Client: The target is a leucine-rich repeat protein from Actinokineospora, or possibly one domain of it: MGGALDPAVAAAVEDAVGHALPARDDEWAGIGRLALSNARDLTGLRRCDGLELLVLLGCDPVDLTEVAELARLRSLVVRDSGLVSLAGLHALPLVRAELARNLVVDLGPLLDVTTLLGVSVEGNPLSDDSYERVIPALRARGVRVECSQPREWRLTRRLQDAGLPYCCYRDDSGLRLNSPGLRHTDQPEFGHPVVTEDELTSALASDPEQVHALFARRDDM

The starting design is an 86-residue minibinder: KRRRERAEELRRELRALQRRIVFAYFFYFMTWFEIEEKMPDSDDDDDVDEIEKALDRLEDDMRKELRKLERKKYRLRRELRRLERR

Modelled complex:
Amino acid sequence: MGGALDPAVAAAVEDAVGHALPARDDEWAGIGRLALSNARDLTGLRRCDGLELLVLLGCDPVDLTEVAELARLRSLVVRDSGLVSLAGLHALPLVRAELARNLVVDLGPLLDVTTLLGVSVEGNPLSDDSYERVIPALRARGVRVECSQPREWRLTRRLQDAGLPYCCYRDDSGLRLNSPGLRHTDQPEFGHPVVTEDELTSALASDPEQVHALFARRDDM
Amino acid sequence: KRRRERAEELRRELRALQRRIVFAYFFYFMTWFEIEEKMPDSDDDDDVDEIEKALDRLEDDMRKELRKLERKKYRLRRELRRLERR
């Protein structure tokens, strides 16, 4: 046996194959859908040759080179995770990529994914090049792109430029403050307090460390 | 003892809740692909518009369902941590 698997990976594979590990190579290759929550090491996923849908929720780090050779992977969901780099995606036959609420800066690799029909990148600290060039280029190809409005995107950029572990996004309740990945919280999928833009921008202008107190409102939810 | 029994109940509820979250994601993407498969065969602008509206509603419904499930998951995990910090 190679190195030990992350507990989240092991549990998900056991659920998929219906028995405790170890599993045969053909059982790994027969997994068509897999979901991981709060995984810290994706080692093992290269073995899922038949994987068509991968869901990563609150995982950190997320190294997509672990899935770079999965020739059947059509859908990728990575939410509330420590995803920084899209390296590894260029050769994948992705049709849909749901990458909301991560730490992605460079969307350039998506330009190489010719199969892409839809992508969501809301709540990421996208570079100017990604926001202003790559997204329009994808849309010109007919790709359905969901992203933050400019105001929320710029606030996320300011939070990250200040060295804070936070991003923001907007939903039905208003502006939400979140912390992608597992470095600042063990539950990044939830507890995103509603803040006002005024209190967030005031904190950033006067004392960025005050943003921690805004995020701490999650303890009252 | 009552704390131990409550903690085990919470662990069972959390496992069931996690399965519902996974099912919601799997259901969403299976349905999305079924809807998308109809789009390549249509040159009619009205058909494309209806498919896009269906995809929008599917996404909205999924987001609402996931928010409810994640809020419950967070609440239960907080309660479980309180019981286990003794």

Where do they meet?

Consultant: All structures and binding outcomes here are computed, not measured. The binder's first helix lies across the target's strands, where the nonpolar A35, L53, V55, L57 and V77 sit among charged residues. Its second helix runs past the target's R144 and E146 toward a loop carrying Q187 and F190.

Client: What does E59->D do in the binder's second helix?

Consultant: Predicted binding is about the same, so the starting sequence remains the working design. The shorter acid loses glutamate's salt bridges to the target's R96 and R144, but keeps a negative charge in the area, which may be enough.

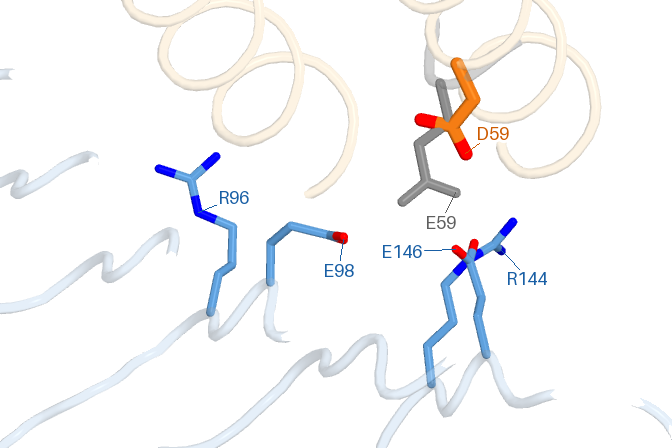
E59->D near the target's R96, E98, R144 and E146, with the old side chain gray, the new one orange and target residues blue. Only one of the repeated predictions is pictured each time, with dashes for its possible hydrogen bonds; the text follows the consensus of the predictions, so the two can differ.

Client: And R77->Q, farther along that helix?

Consultant: It leaves predicted binding essentially unchanged and is not kept. Arginine pairs with the target's D186 and rests against Q187, whereas glutamine only grazes Q187. A new salt bridge from the binder's E70 to the target's R101 may compensate.

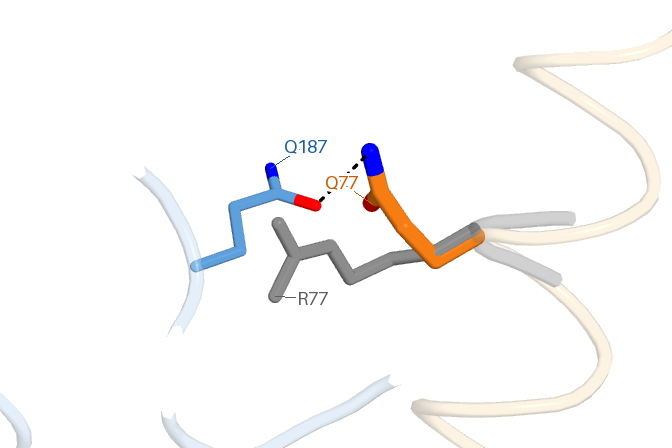
R77->Q beside the target's Q187, with the old binder overlaid on the new pose.

Client: What about R81->L?

Consultant: The prediction hardly moves, and arginine stays. Leucine gives up a salt bridge to the target's D186 and a hydrogen bond to Q187 without replacing them, so those links appear dispensable.

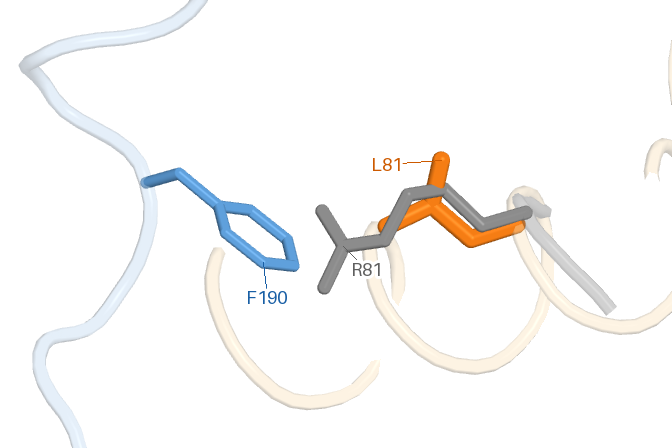
R81->L and the target's F190, with the old binder overlaid on the new pose.

Client: How does I21->L fare in the first helix?

Consultant: It is predicted to bind more weakly and is dropped. Isoleucine only brushes the target's L57. With leucine the binder's placement is uncertain, so the contacts cannot explain the loss.

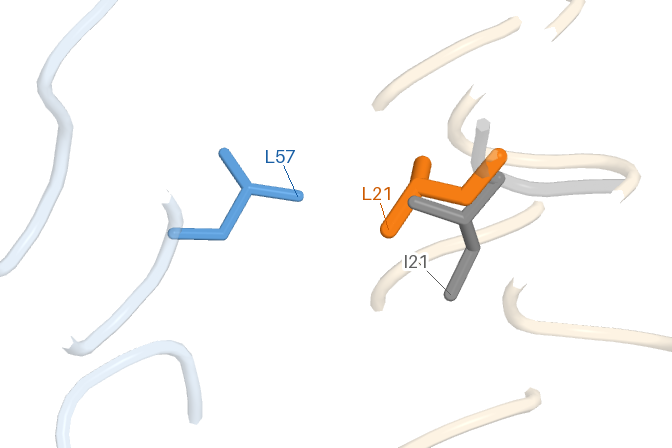
I21->L near the target's L57.

Client: What happens with F29->N?

Consultant: This step is predicted to bind far more tightly and becomes the working design. Phenylalanine lies against the target's L53, V77, R96 and E98. Asparagine keeps the L53 contact and hydrogen-bonds to S75. A small amide probably suits this partly charged patch better than a bulky ring that cannot satisfy its polar neighbours.

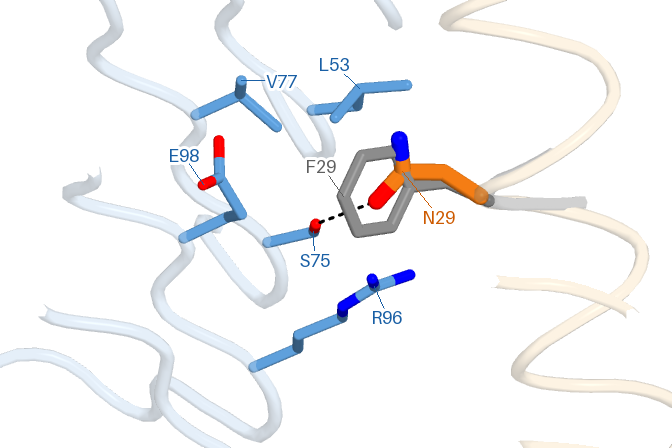
F29->N among the target's L53, S75, V77, R96 and E98.

Client: And F26->M/L55->F, one change in each helix?

Consultant: The pair is predicted to impair binding severely, so neither is kept. The binder's F26 covers the target's R33, L34, A35 and L53, while methionine reaches only R33 and L53. At binder position 55, either residue leans on the target's R144. The lost coverage is a plausible cause, though the changes are not separated.

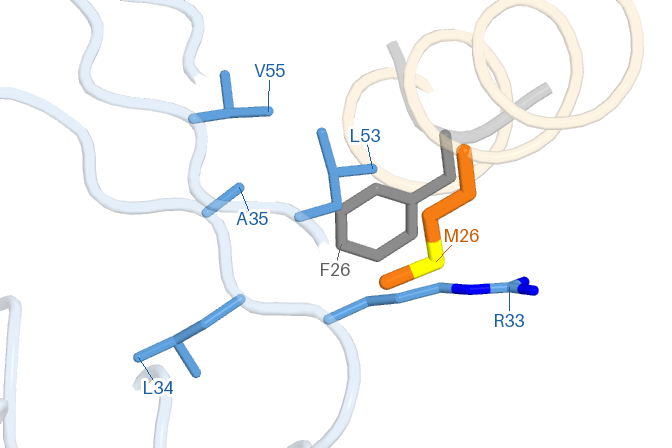
F26->M with the target's R33, L34, A35, L53 and V55.

Client: What comes of E36->Y/E37->R?

Consultant: It is predicted to bind much more weakly and is discarded. Tyrosine touches the target's L117 just as glutamate does, and R37 loses a glancing contact with the target's R74. The contacts explain little, but removing acids and adding a base near that arginine may be unfavorable.

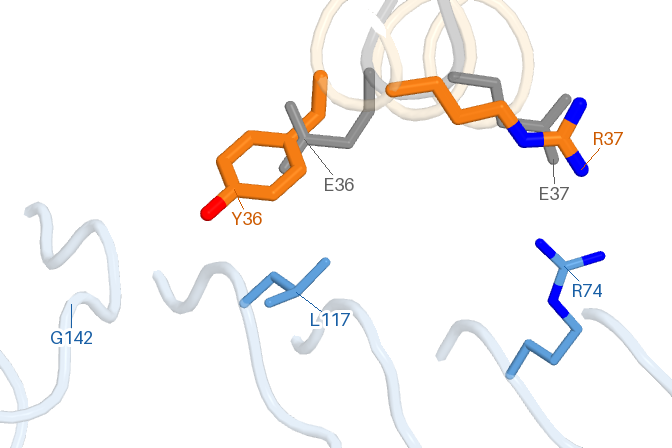
E36->Y/E37->R near the target's R74, L117 and G142.

Client: How about F26->Y/E36->K?

Consultant: Predicted binding is far weaker, and the working design stands. Tyrosine hydrogen-bonds to the target's R33 and still meets L53, but loses L34 and A35, perhaps because its hydroxyl shifts the ring. Lysine keeps the contact with the target's L117 while reversing the charge. Either change could be responsible.

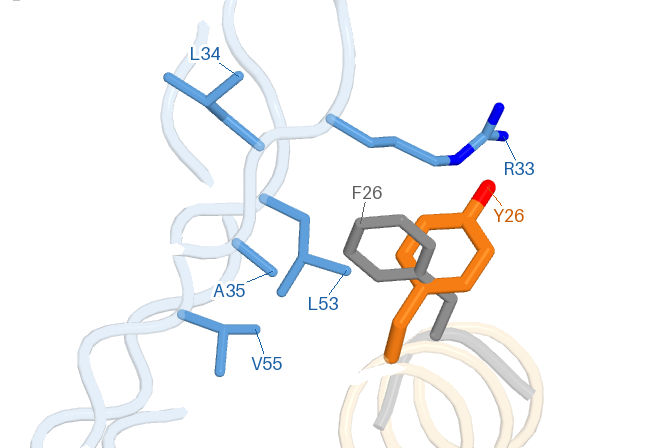
F26->Y with the target's R33, L34, A35, L53 and V55.

Client: What does Y28->F/R81->P do?

Consultant: It is predicted to impair binding and is not adopted. In the working design, neither ring at binder position 28 holds a lasting target contact. Proline loses arginine's links to the target's D186 and Q187, but leucine loses them without harm, so I suspect proline's disruption of the helix, without excluding Y28->F.

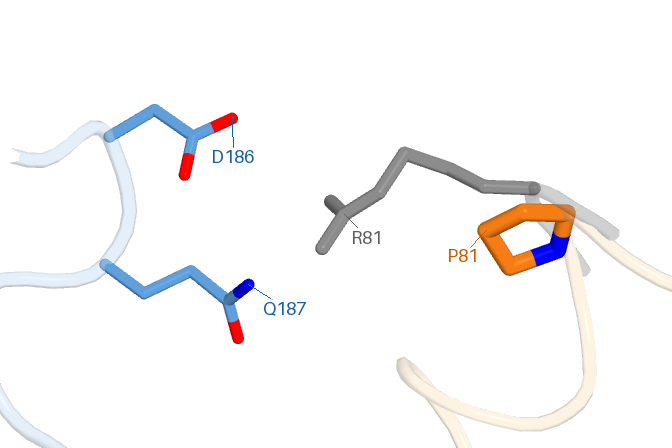
R81->P near the target's D186 and Q187.

Client: And F26->I alone?

Consultant: That is predicted to bind far more weakly, so phenylalanine stays. Isoleucine retains the target's R33 and L53 but misses L34 and A35. Being hydrophobic is evidently insufficient here, and the ring's reach and flat shape probably matter.

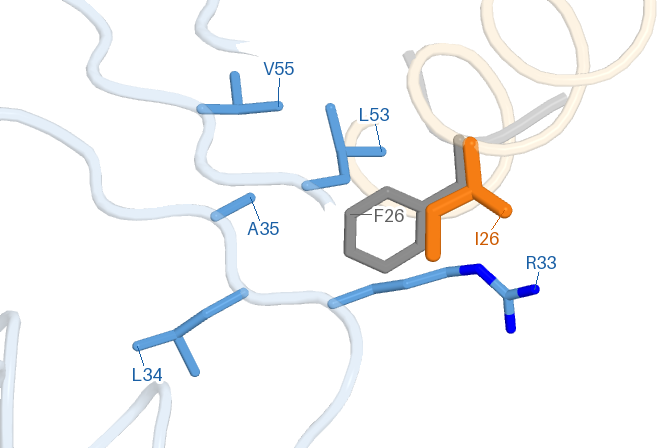
F26->I with the target's R33, L34, A35, L53 and V55.

Client: What about E59->R/R77->N?

Consultant: Together they are predicted to impair binding greatly and are dropped. R59 pairs with the target's E146, but trades the R144 salt bridge for a positive charge beside R96 and R144. N77 loses a hydrogen bond to the target's N38 and only skims Q187 and F190. Since glutamine is tolerated at 77, repulsion at 59 seems the likelier cause.

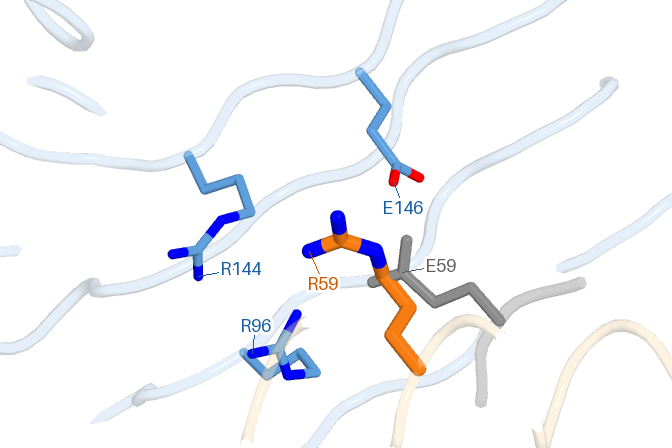
E59->R near the target's R96, R144 and E146.

Client: How does M62->Q/Y74->F/R81->Q turn out?

Consultant: It is predicted to improve binding, and all three changes enter the working design. Methionine barely reaches the target's R96, whereas Q62 hydrogen-bonds to E98. Without its hydroxyl, the ring at 74 leaves the target's Q187, keeps F190 and gains G191 and M221, a less polar setting. Q81 gives up arginine's contacts. No single change can be credited.

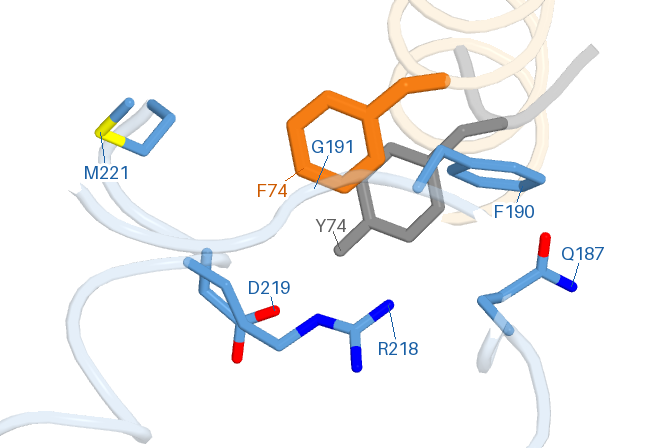
Y74->F with the target's Q187, F190, G191, R218, D219 and M221.

Client: And Y25->L/R78->Y?

Consultant: The result is predicted to bind much more weakly and is set aside. Leucine keeps the target's V55, L57 and V77 but falls short of R79. Y78 rests on the target's R218, losing arginine's hydrogen bond to the D219 backbone. Either loss may matter.

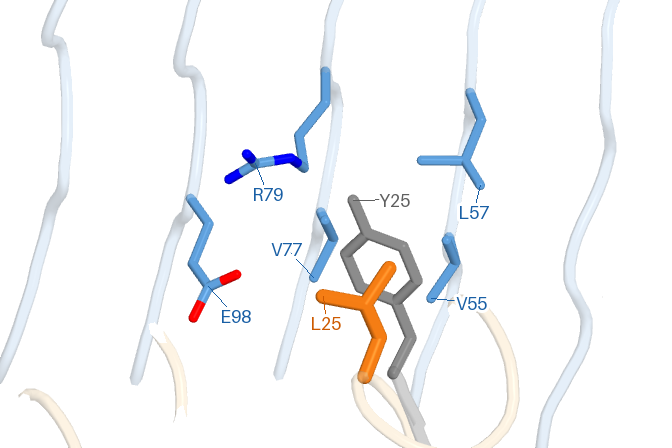
Y25->L with the target's V55, L57, V77, R79 and E98.

Client: What does F26->I do in this working design?

Consultant: It is predicted to impair binding and is not kept. Phenylalanine now spans the target's R33, L34, A35, L53 and V55, while isoleucine holds only R33. The shorter, branched side chain again seems unable to cover the patch.

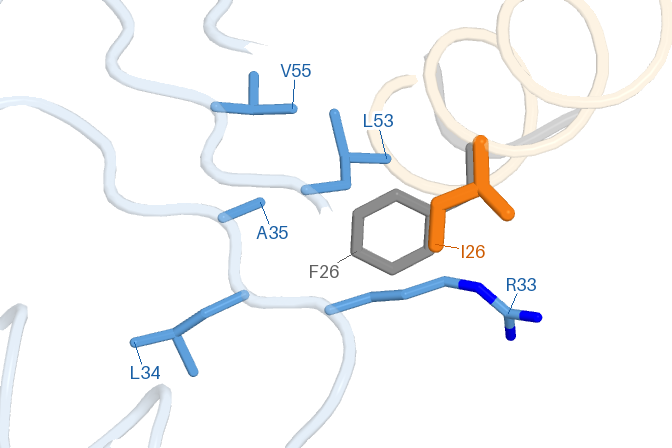
F26->I in the updated design, with the target's R33, L34, A35, L53 and V55.

Client: What happens with I21->T/Y25->N/E59->R?

Consultant: Predicted binding weakens sharply, so the step is rejected. N25 abandons the target's V55, L57, V77 and R79 and merely grazes E98. T21 loses its light touch on L57, and R59 loses the R144 salt bridge. The whole binder sits differently, so these losses cannot be assigned to individual changes.

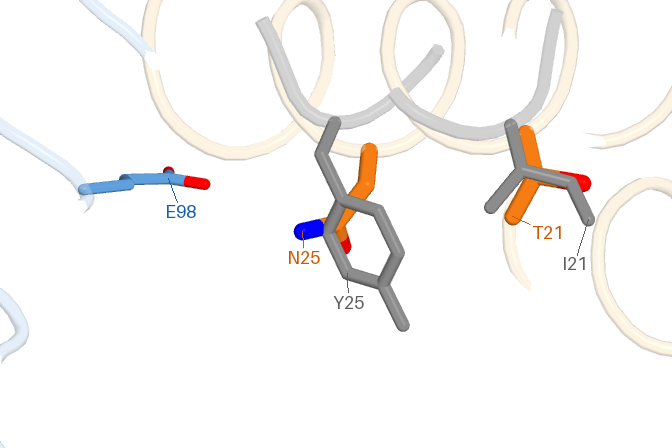
Y25->N and I21->T with the target's E98, the old binder overlaid on the new pose.

Client: And E59->M?

Consultant: It is predicted to bind far more weakly, and glutamate stays. Methionine loses the salt bridge to the target's R144 and only brushes R96, R144 and E146. Aspartate also loses that bridge, in the starting design, yet is tolerated, which suggests the negative charge matters more than the exact pairing.

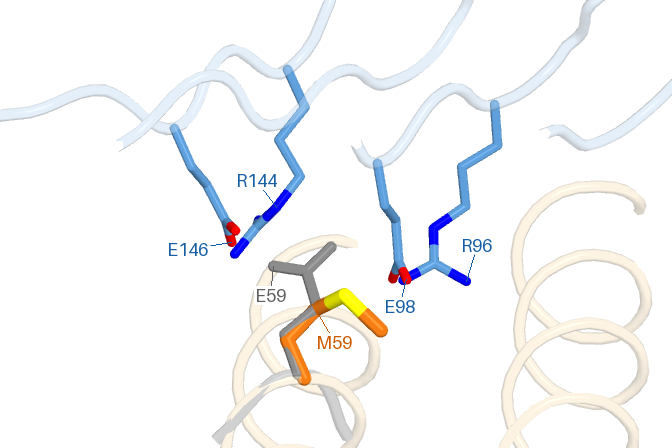
E59->M near the target's R96, E98, R144 and E146.

Client: How about F33->H/D56->H?

Consultant: This pair is predicted to impair binding heavily and is dropped. H33 meets the target's R74, S75 and V95 as phenylalanine does, though it is more polar. H56 loses the R144 salt bridge, and the binder's Q62 and R63 lose their links to the target's E98 and E146. The second helix's loosened grip may explain it, but neither change is isolated.

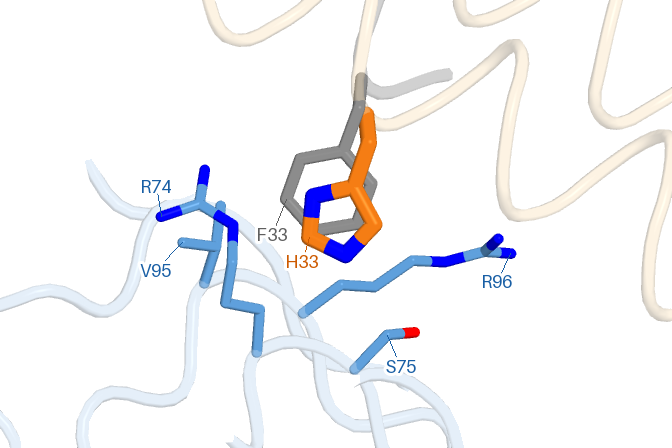
F33->H with the target's R74, S75, V95 and R96.

Client: What does V22->F/F33->L do?

Consultant: It is predicted to bind more tightly and becomes the working design. Valine touches only the target's A35, while F22 extends over A35, L36, S37 and L57. L33 keeps the target's R74 and V95 but leaves S75. The binder's N29 gains hydrogen bonds to R96 and E98, and its M30 meets L53, although its Q18 loses a hydrogen bond to S37. Broader coverage and closer seating may both contribute.

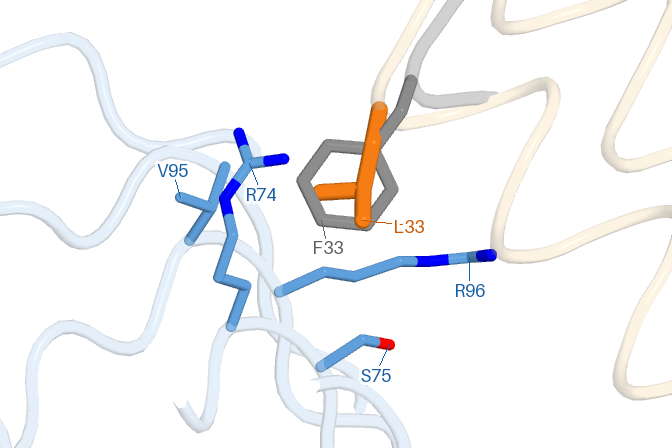
F33->L with the target's R74, S75, V95 and R96.

Client: Which design is best overall?

Consultant: That one, carrying V22->F/F29->N/F33->L/M62->Q/Y74->F/R81->Q. It is predicted to bind far more tightly than the start, with a confidently modelled interface: KRRRERAEELRRELRALQRRIFFAYFFYNMTWLEIEEKMPDSDDDDDVDEIEKALDRLEDDQRKELRKLERKKFRLRRELQRLERR

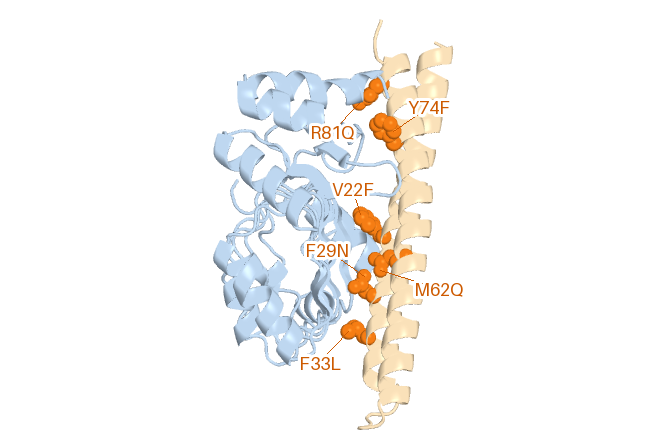
The final complex, with the target pale blue, the binder pale orange and side chains that differ from the start as orange spheres.

Client: So what does this target want from a binder?

Consultant: On the first helix, the predictions favor aromatic residues at 22, 25 and 26, covering the target's strands around A35, L53, V55 and L57, with the best evidence for F26. Beside them they favor a small amide at 29, hydrogen-bonding to the target's S75, R96 and E98, and accommodate leucine at 33 against V95.

On the second helix, they favor negative charge facing the target's R144, especially at 59 and probably at 56. The best design also places Q62 at the target's E98, F74 against F190 and M221, and R78 at the D219 backbone, though none is tested alone. Positions 77 and 81 tolerate some substitution.

The predictions argue against replacing F26 or removing the acid at 59. On evidence from combined changes, they also discourage shrinking Y25, losing the acids at 36 and 37, and putting proline at 81.